Glia maturation factor is a small protein of the actin-depolymerizing factor family. The site considered here combined a short strand, neighboring helices and loops, and a pair of phenylalanines near the C-terminus.

Target sequence: MSESLVVCEVDEDLVKKLRDFRFRKETNNAAIIMKIDKDKQLVILEEEHEDISPEDLKNELPERQPRFVVYSYKYQHDDGRVSYPLCFIFSSPVGCKPEQQMMYAGSKNKLVQTVELTKVFEIRNTEDLTEEWLREKLGFFR

Starting binder, a helical miniprotein of 64 residues: GEEELEEMKMHLEMLEEEFAEDVESVIRLIEGGADPELIAELIANLVNHARIIMRKRREIEESQ

Computed backbone of the complex, before any changes:
């Protein structure tokens, strides 16, 4: 049996939504949660949240299934500056089915490249997604 | 279209500015002896960022 990795394409409507999301002007935390449709081998939109805290985002993620997330986080810097970094979070929890995990892992780079995301992070437990963790990761970027 | 080309150029300018800032930050962390695991993650992000820039430049060149 071939061990070729499946690489899913990105749904065209999702690509357009992510481009629009990148240029949003709203000043609150917002998220796009994406999943793979296994039968279509396609990365598709699952949920859209126009105002969601990191804690609530964590609670929206399945504990035993992978997901891709794009998150716009209102980052208040120590010097008083405010920015809205857009980051990609790959949630790949321990305990996922190996086939699911491989399909998501194999498709991650295609999705990241298709939508031109530059801040890419991974979590291995949904409980790791905290505001403290997010601020630490984003704090290494301007 | 010309609107699409202008959008691509503006996006490229943003990507290049962010890249330069991020490179400076990573250099300071390396010189300061930051955790190797963190440095590796940041470098992987810089490589991804560079690939995006290079592809965007090619797309713009092919559209002119």
């Amino acid at each position: 049996m071939s061990e070729s990795l499946v690489v899913c394409e990105v749904d065209e409507d999702l690509v357009k939504k992510l481009r629009d999301f990148r240029f949003r002007k709203e000043t609150n935390n917002a998220a796009i949660i994406m999943k793979i449709d296994k039968d279509k081998q396609l990365v598709i939109l699952e949920e859209e949240h126009e105002d969601i805290s990191p804690e609530d985002l964590k609670n929206e993620l399945p504990e035993r299934q992978p997901r891709f997330v794009v998150y716009s986080y209102k980052y208040q810097h120590d010097d008083g500056r405010v920015s809205y970094p857009l980051c990609f979070i790959f949630s790949s929890p321990v305990g996922c089915k190996p086939e699911q995990q491989m399909m998501y892992a194999g498709s991650k780079n295609k999705l990241v490249q298709t939508v031109e995301l530059t801040k890419v992070f991974e979590i291995r437990n949904t409980e790791d997604l905290t505001e403290e963790w997010l601020r630490e990761k984003l704090g290494f970027f301007r | 279209g010309e609107e699409e080309l202008e959008e691509m150029k503006m996006h490229l300018e943003m990507l290049e500015e962010e890249f330069a800032e991020d490179v400076e930050s990573v250099i300071r962390l390396i010189e300061g002896g930051a955790d190797p695991e963190l440095i590796a993650e940041l470098i992987a992000n810089l490589v991804n960022h560079a690939r995006i820039i290079m592809r965007k430049r090619r797309e713009i060149e092919e559209s002119q």

The binder's second helix ran from target F140 and F141, past V120 and T118, to Q113 and E116, with the first helix alongside. All structures were computer models, and all outcomes were predicted from them rather than measured. Each round altered the best design so far, called the template.

The first round made the swap H49I in the second helix, where the histidine rested against target T118. Predicted binding went down relative to the template. Isoleucine still met T118, and binder E18 gained polar contacts with target R22, T118 and K119, but binder H11 and N45 lost packing. Touching T118 was apparently not enough.

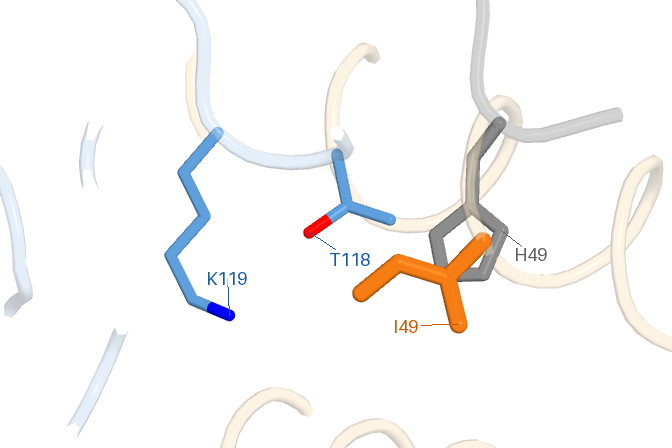
H49I beside target T118 and K119, with the old side chain gray, the new one orange and target residues blue. These views use one predicted model apiece and draw its polar contacts as dashes; the discussion ignores those that don't recur across predictions.

L38I/R55N changed both ends of the second helix, where leucine lay against target F140 and arginine grazed target Q113. The pair seemed to help modelled binding and became the template. I38 kept the F140 contact, while N55 hydrogen-bonded to Q113. That pairing of amides may explain the gain, although neither swap was tested alone.

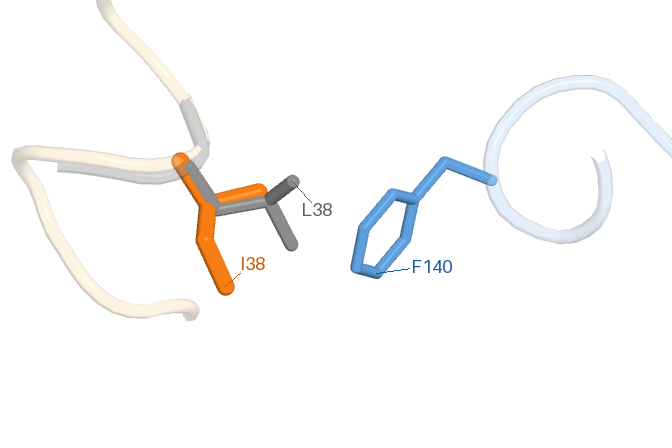
L38I beside target F140.

L29H/K56H replaced a first-helix leucine touching target F140 and a second-helix lysine salt-bridged to target E116. In this variant, the binder's predicted hold was weaker. H29 still met F140, H56 hydrogen-bonded to E116, and binder S25 bonded to the F140 backbone. Losing the charge pair, or putting a polar ring beside phenylalanine, could have been responsible.

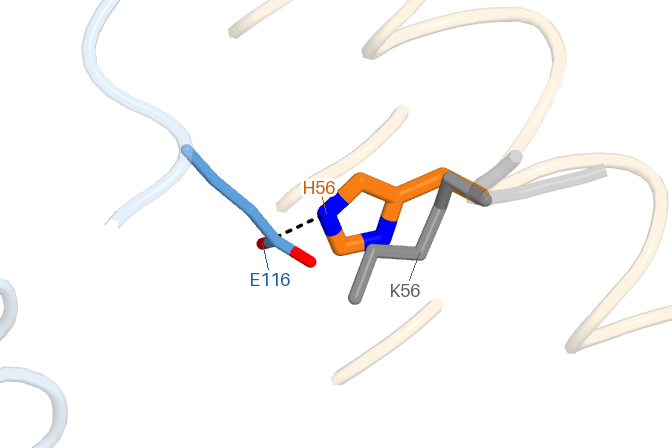
K56H beside target E116.

H49S/I52K altered the histidine on target T118 and a nearby isoleucine lying across target E116, L117 and T118. It amounted to a large downgrade in computed binding. The binder could not be placed reliably, so its contacts were unknown. Shrinking one side chain and charging the other may have disrupted their shared packing.

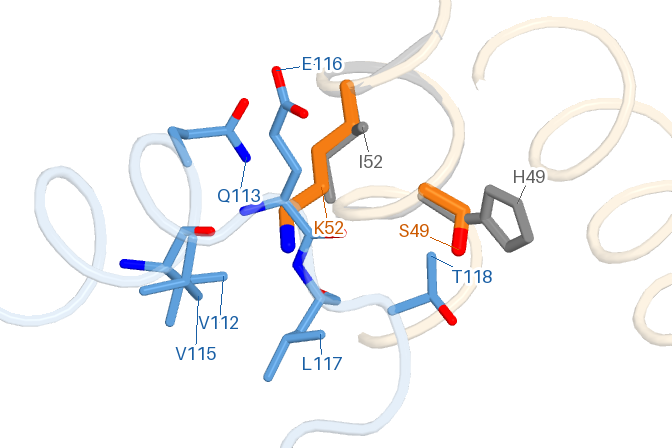
H49S/I52K laid onto the earlier design's pose, near target Q113, E116, L117 and T118.

N45Y enlarged a second-helix residue that hydrogen-bonded to the backbone of target V120 and touched F141. Once it was introduced, the modelled interaction weakened sharply. Tyrosine kept both contacts and the first helix gained others, but binder N48 lost its bonds to target Q113 and the L117 backbone, and binder I52 left L117. The bulky ring probably displaced the helix.

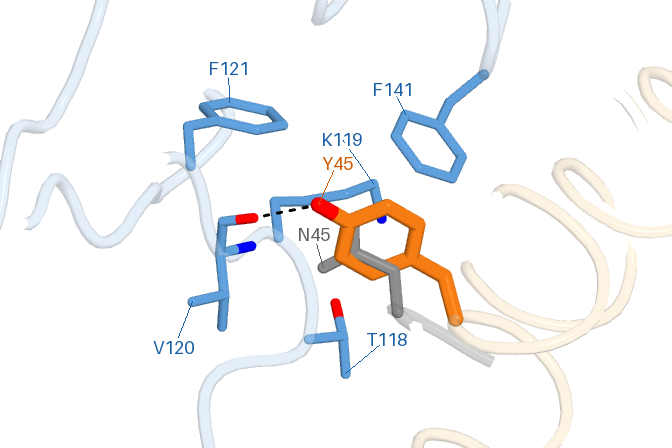
N45Y among target T118, K119, V120, F121 and F141.

E41F/H49Y replaced a second-helix glutamate salt-bridged to target K137, along with the histidine on T118. Predicted binding fell below the template's. F41 nestled against target F121, K137 and F141, and Y49 stayed on T118, while binder D22 lost target F141. Any benefit from the new aromatic packing may have been outweighed at position 49, but the pair left this unresolved.

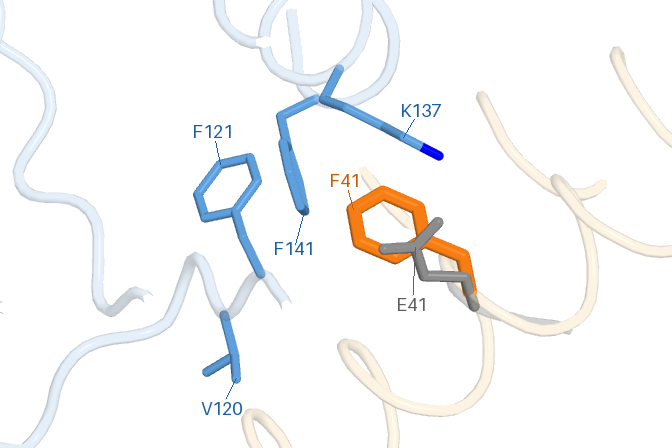
E41F among target V120, F121, K137 and F141.

I52R changed only the isoleucine spanning target E116, L117 and T118. It appeared to hurt computed binding severely, and no dependable arrangement of the complex emerged. Despite the nearby acid, the position seemed to suit a compact hydrocarbon better than a long cation.

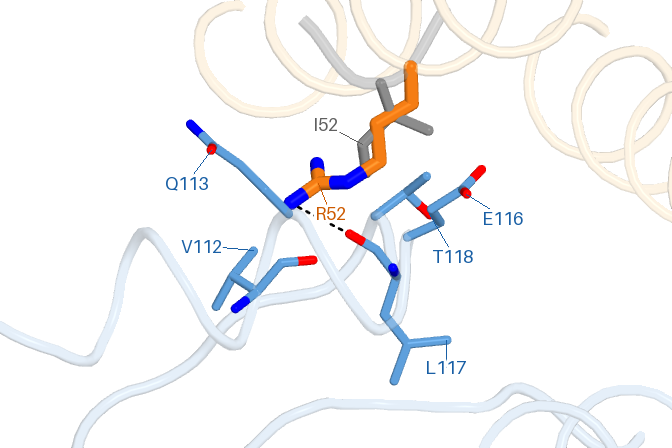
I52R near target V112, Q113, E116, L117 and T118.

S25E/H49R replaced a first-helix serine that brushed target F140 and the histidine on T118. This variant's expected grip was far weaker. Its placement was too uncertain to assign contacts, and either new charge might have been at fault.

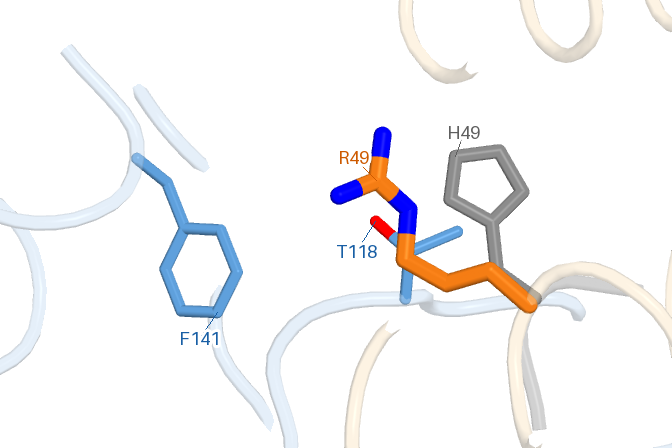
H49R near target T118 and F141.

H49I then returned, removing the histidine on target T118 from the template that now carried L38I/R55N. The prediction was a large downgrade. Isoleucine again met T118, as did binder E18, while binder I52 lost target L117. The branched side chain may have changed how the helix sat.

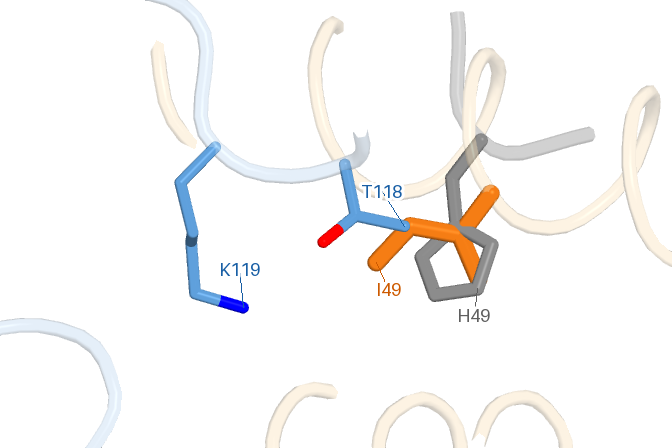
H49I beside target T118 and K119.

H49Q/R51S exchanged the same histidine and a second-helix arginine resting on target Q113. With these swaps, the modelled interaction weakened greatly. Q49 retained T118, which binder E18 also reached, but S51 scarcely met Q113 and binder I52 again lost target L117. Thinner packing along this stretch was a plausible cause, attributable to neither swap alone.

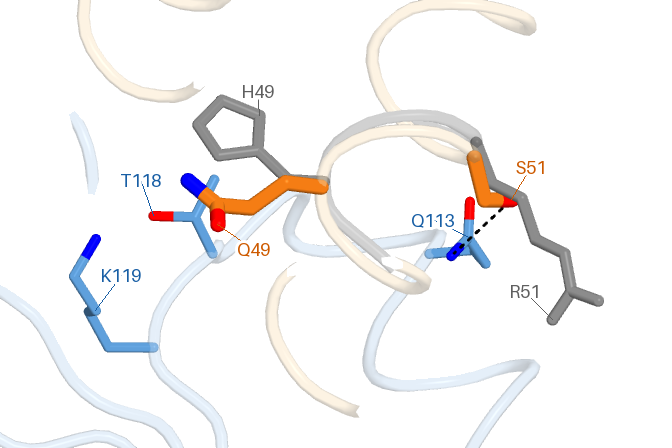
H49Q/R51S near target Q113, T118 and K119.

E13Q neutralized a first-helix residue with no consistent target contact. Predicted binding stayed about level, and the template was retained. Glutamine found no steady partner either, suggesting that this charge mattered little.

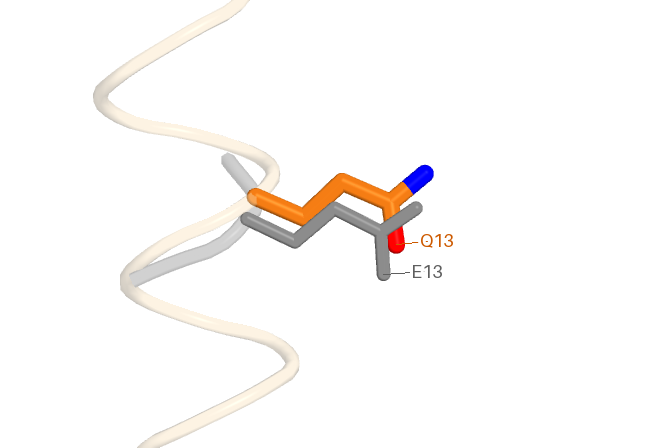
E13Q, with no target residue close enough to be drawn.

H11F/A34E changed a first-helix histidine lying against target R22 and E116 and a loop alanine without a steady partner. The pair appeared to improve computed binding and was carried forward. F11 kept both contacts, and E34 just reached target F140. A less polar ring may have suited the hydrocarbon portions of R22 and E116, but the contacts did not settle which swap helped.

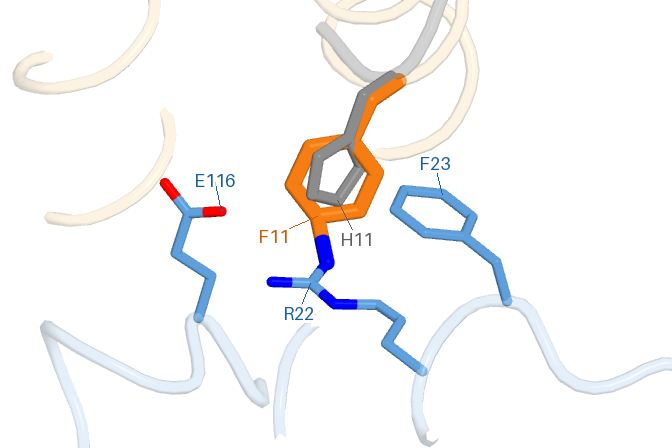
H11F beside target R22, F23 and E116.

E41W replaced the glutamate salt-bridged to target K137. The binder's predicted hold was stronger, and this variant became the template. Tryptophan lay against target F121, K137, F140 and F141 and hydrogen-bonded to the V120 backbone. Indole offers both a broad nonpolar face and an NH donor, which apparently outweighed the lost bridge and several contacts lost by binder D22 and I52.

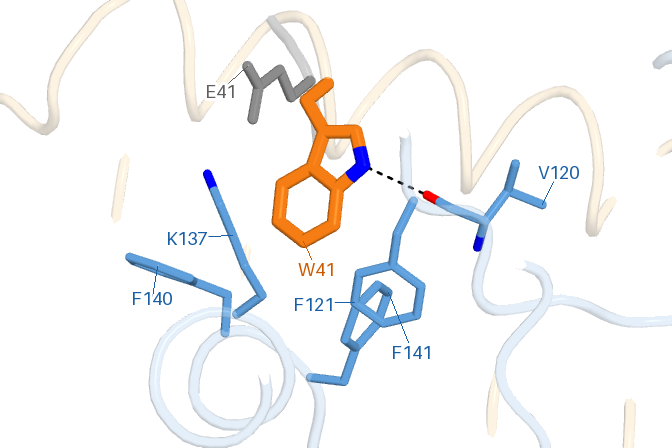
E41W among target V120, F121, K137, F140 and F141.

S25A/R51Q altered the serine skimming target F140 and R142 and the arginine on target Q113. It was roughly neutral for modelled binding and was not kept. A25 still grazed F140, Q51 stayed on Q113, and the backbone of binder N48 gained a hydrogen bond to Q113. Neither the hydroxyl nor the positive charge seemed essential.

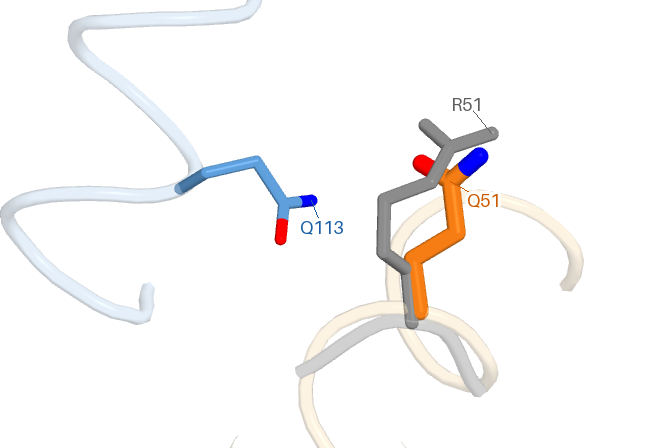
R51Q beside target Q113.

H49D put an acid in place of the histidine on target T118. Once it was introduced, the predicted interaction weakened. Aspartate still touched T118, but binder D22 lost its bond to the backbone of target R142. A short carboxylate, costly to strip of water, was probably a poor substitute for the ring.

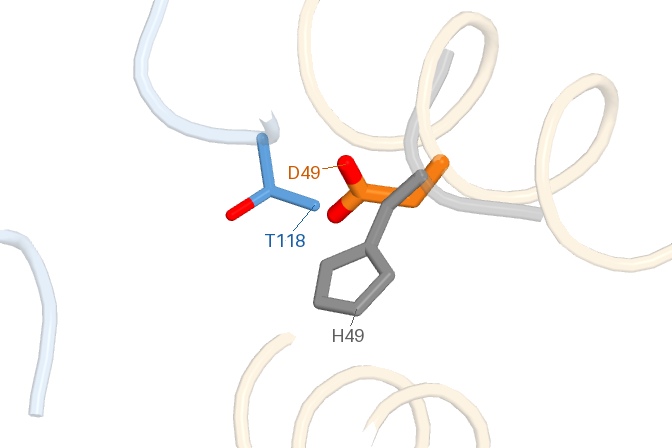
H49D beside target T118.

F11W enlarged the ring lying against target R22 and E116. Computed binding was essentially flat, so F11 stayed. Tryptophan added contact with target F23 and a hydrogen bond to E116, and the contacts did not explain why these brought no gain.

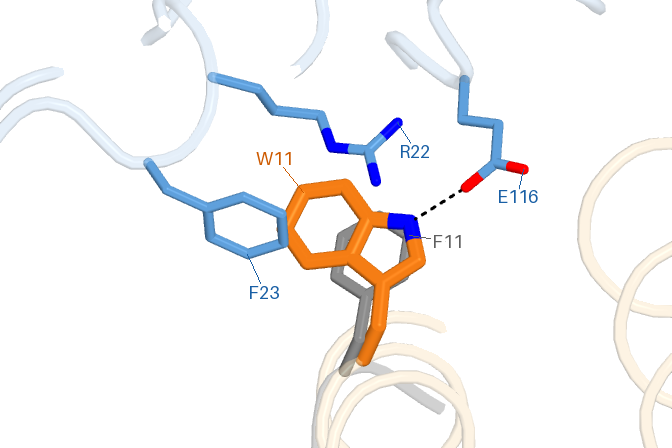
F11W beside target R22, F23 and E116.

The best design carried H11F/A34E/L38I/E41W/R55N. Its interface was modelled with confidence, and its predicted binding was far better than the starting binder's.

Final sequence: GEEELEEMKMFLEMLEEEFAEDVESVIRLIEGGEDPEIIAWLIANLVNHARIIMNKRREIEESQ

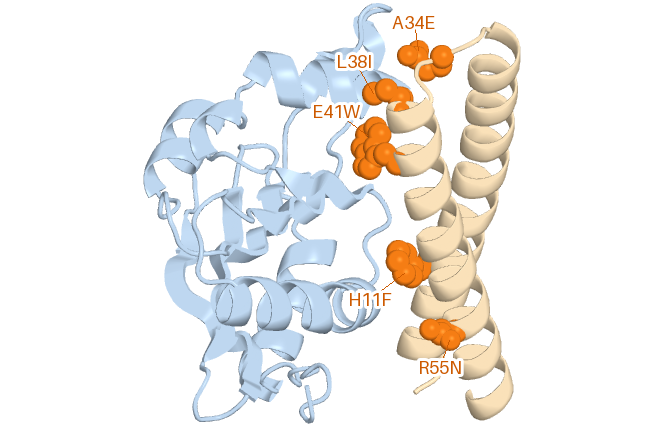
The final complex, with the target pale blue, the binder pale orange and side chains that differ from the start as orange spheres.

Overall, the predictions favored nonpolar cover for the target's phenylalanines, supplied by binder I38, L42 and W41, whose indole also bonded to the target backbone. Small amides suited the polar stretch: binder N45 bonded to the backbone of target V120, N48 to target Q113 and the L117 backbone, and N55 to Q113. Around target E116, the favored binder offered an aromatic ring at 11, a compact hydrophobic residue at 52 and a lysine at 56.

Histidine remained the preferred partner for target T118, since every variant that replaced binder H49 fared worse, alone or in combination. The predictions likewise argued against tyrosine at 45 and long positive side chains at 52.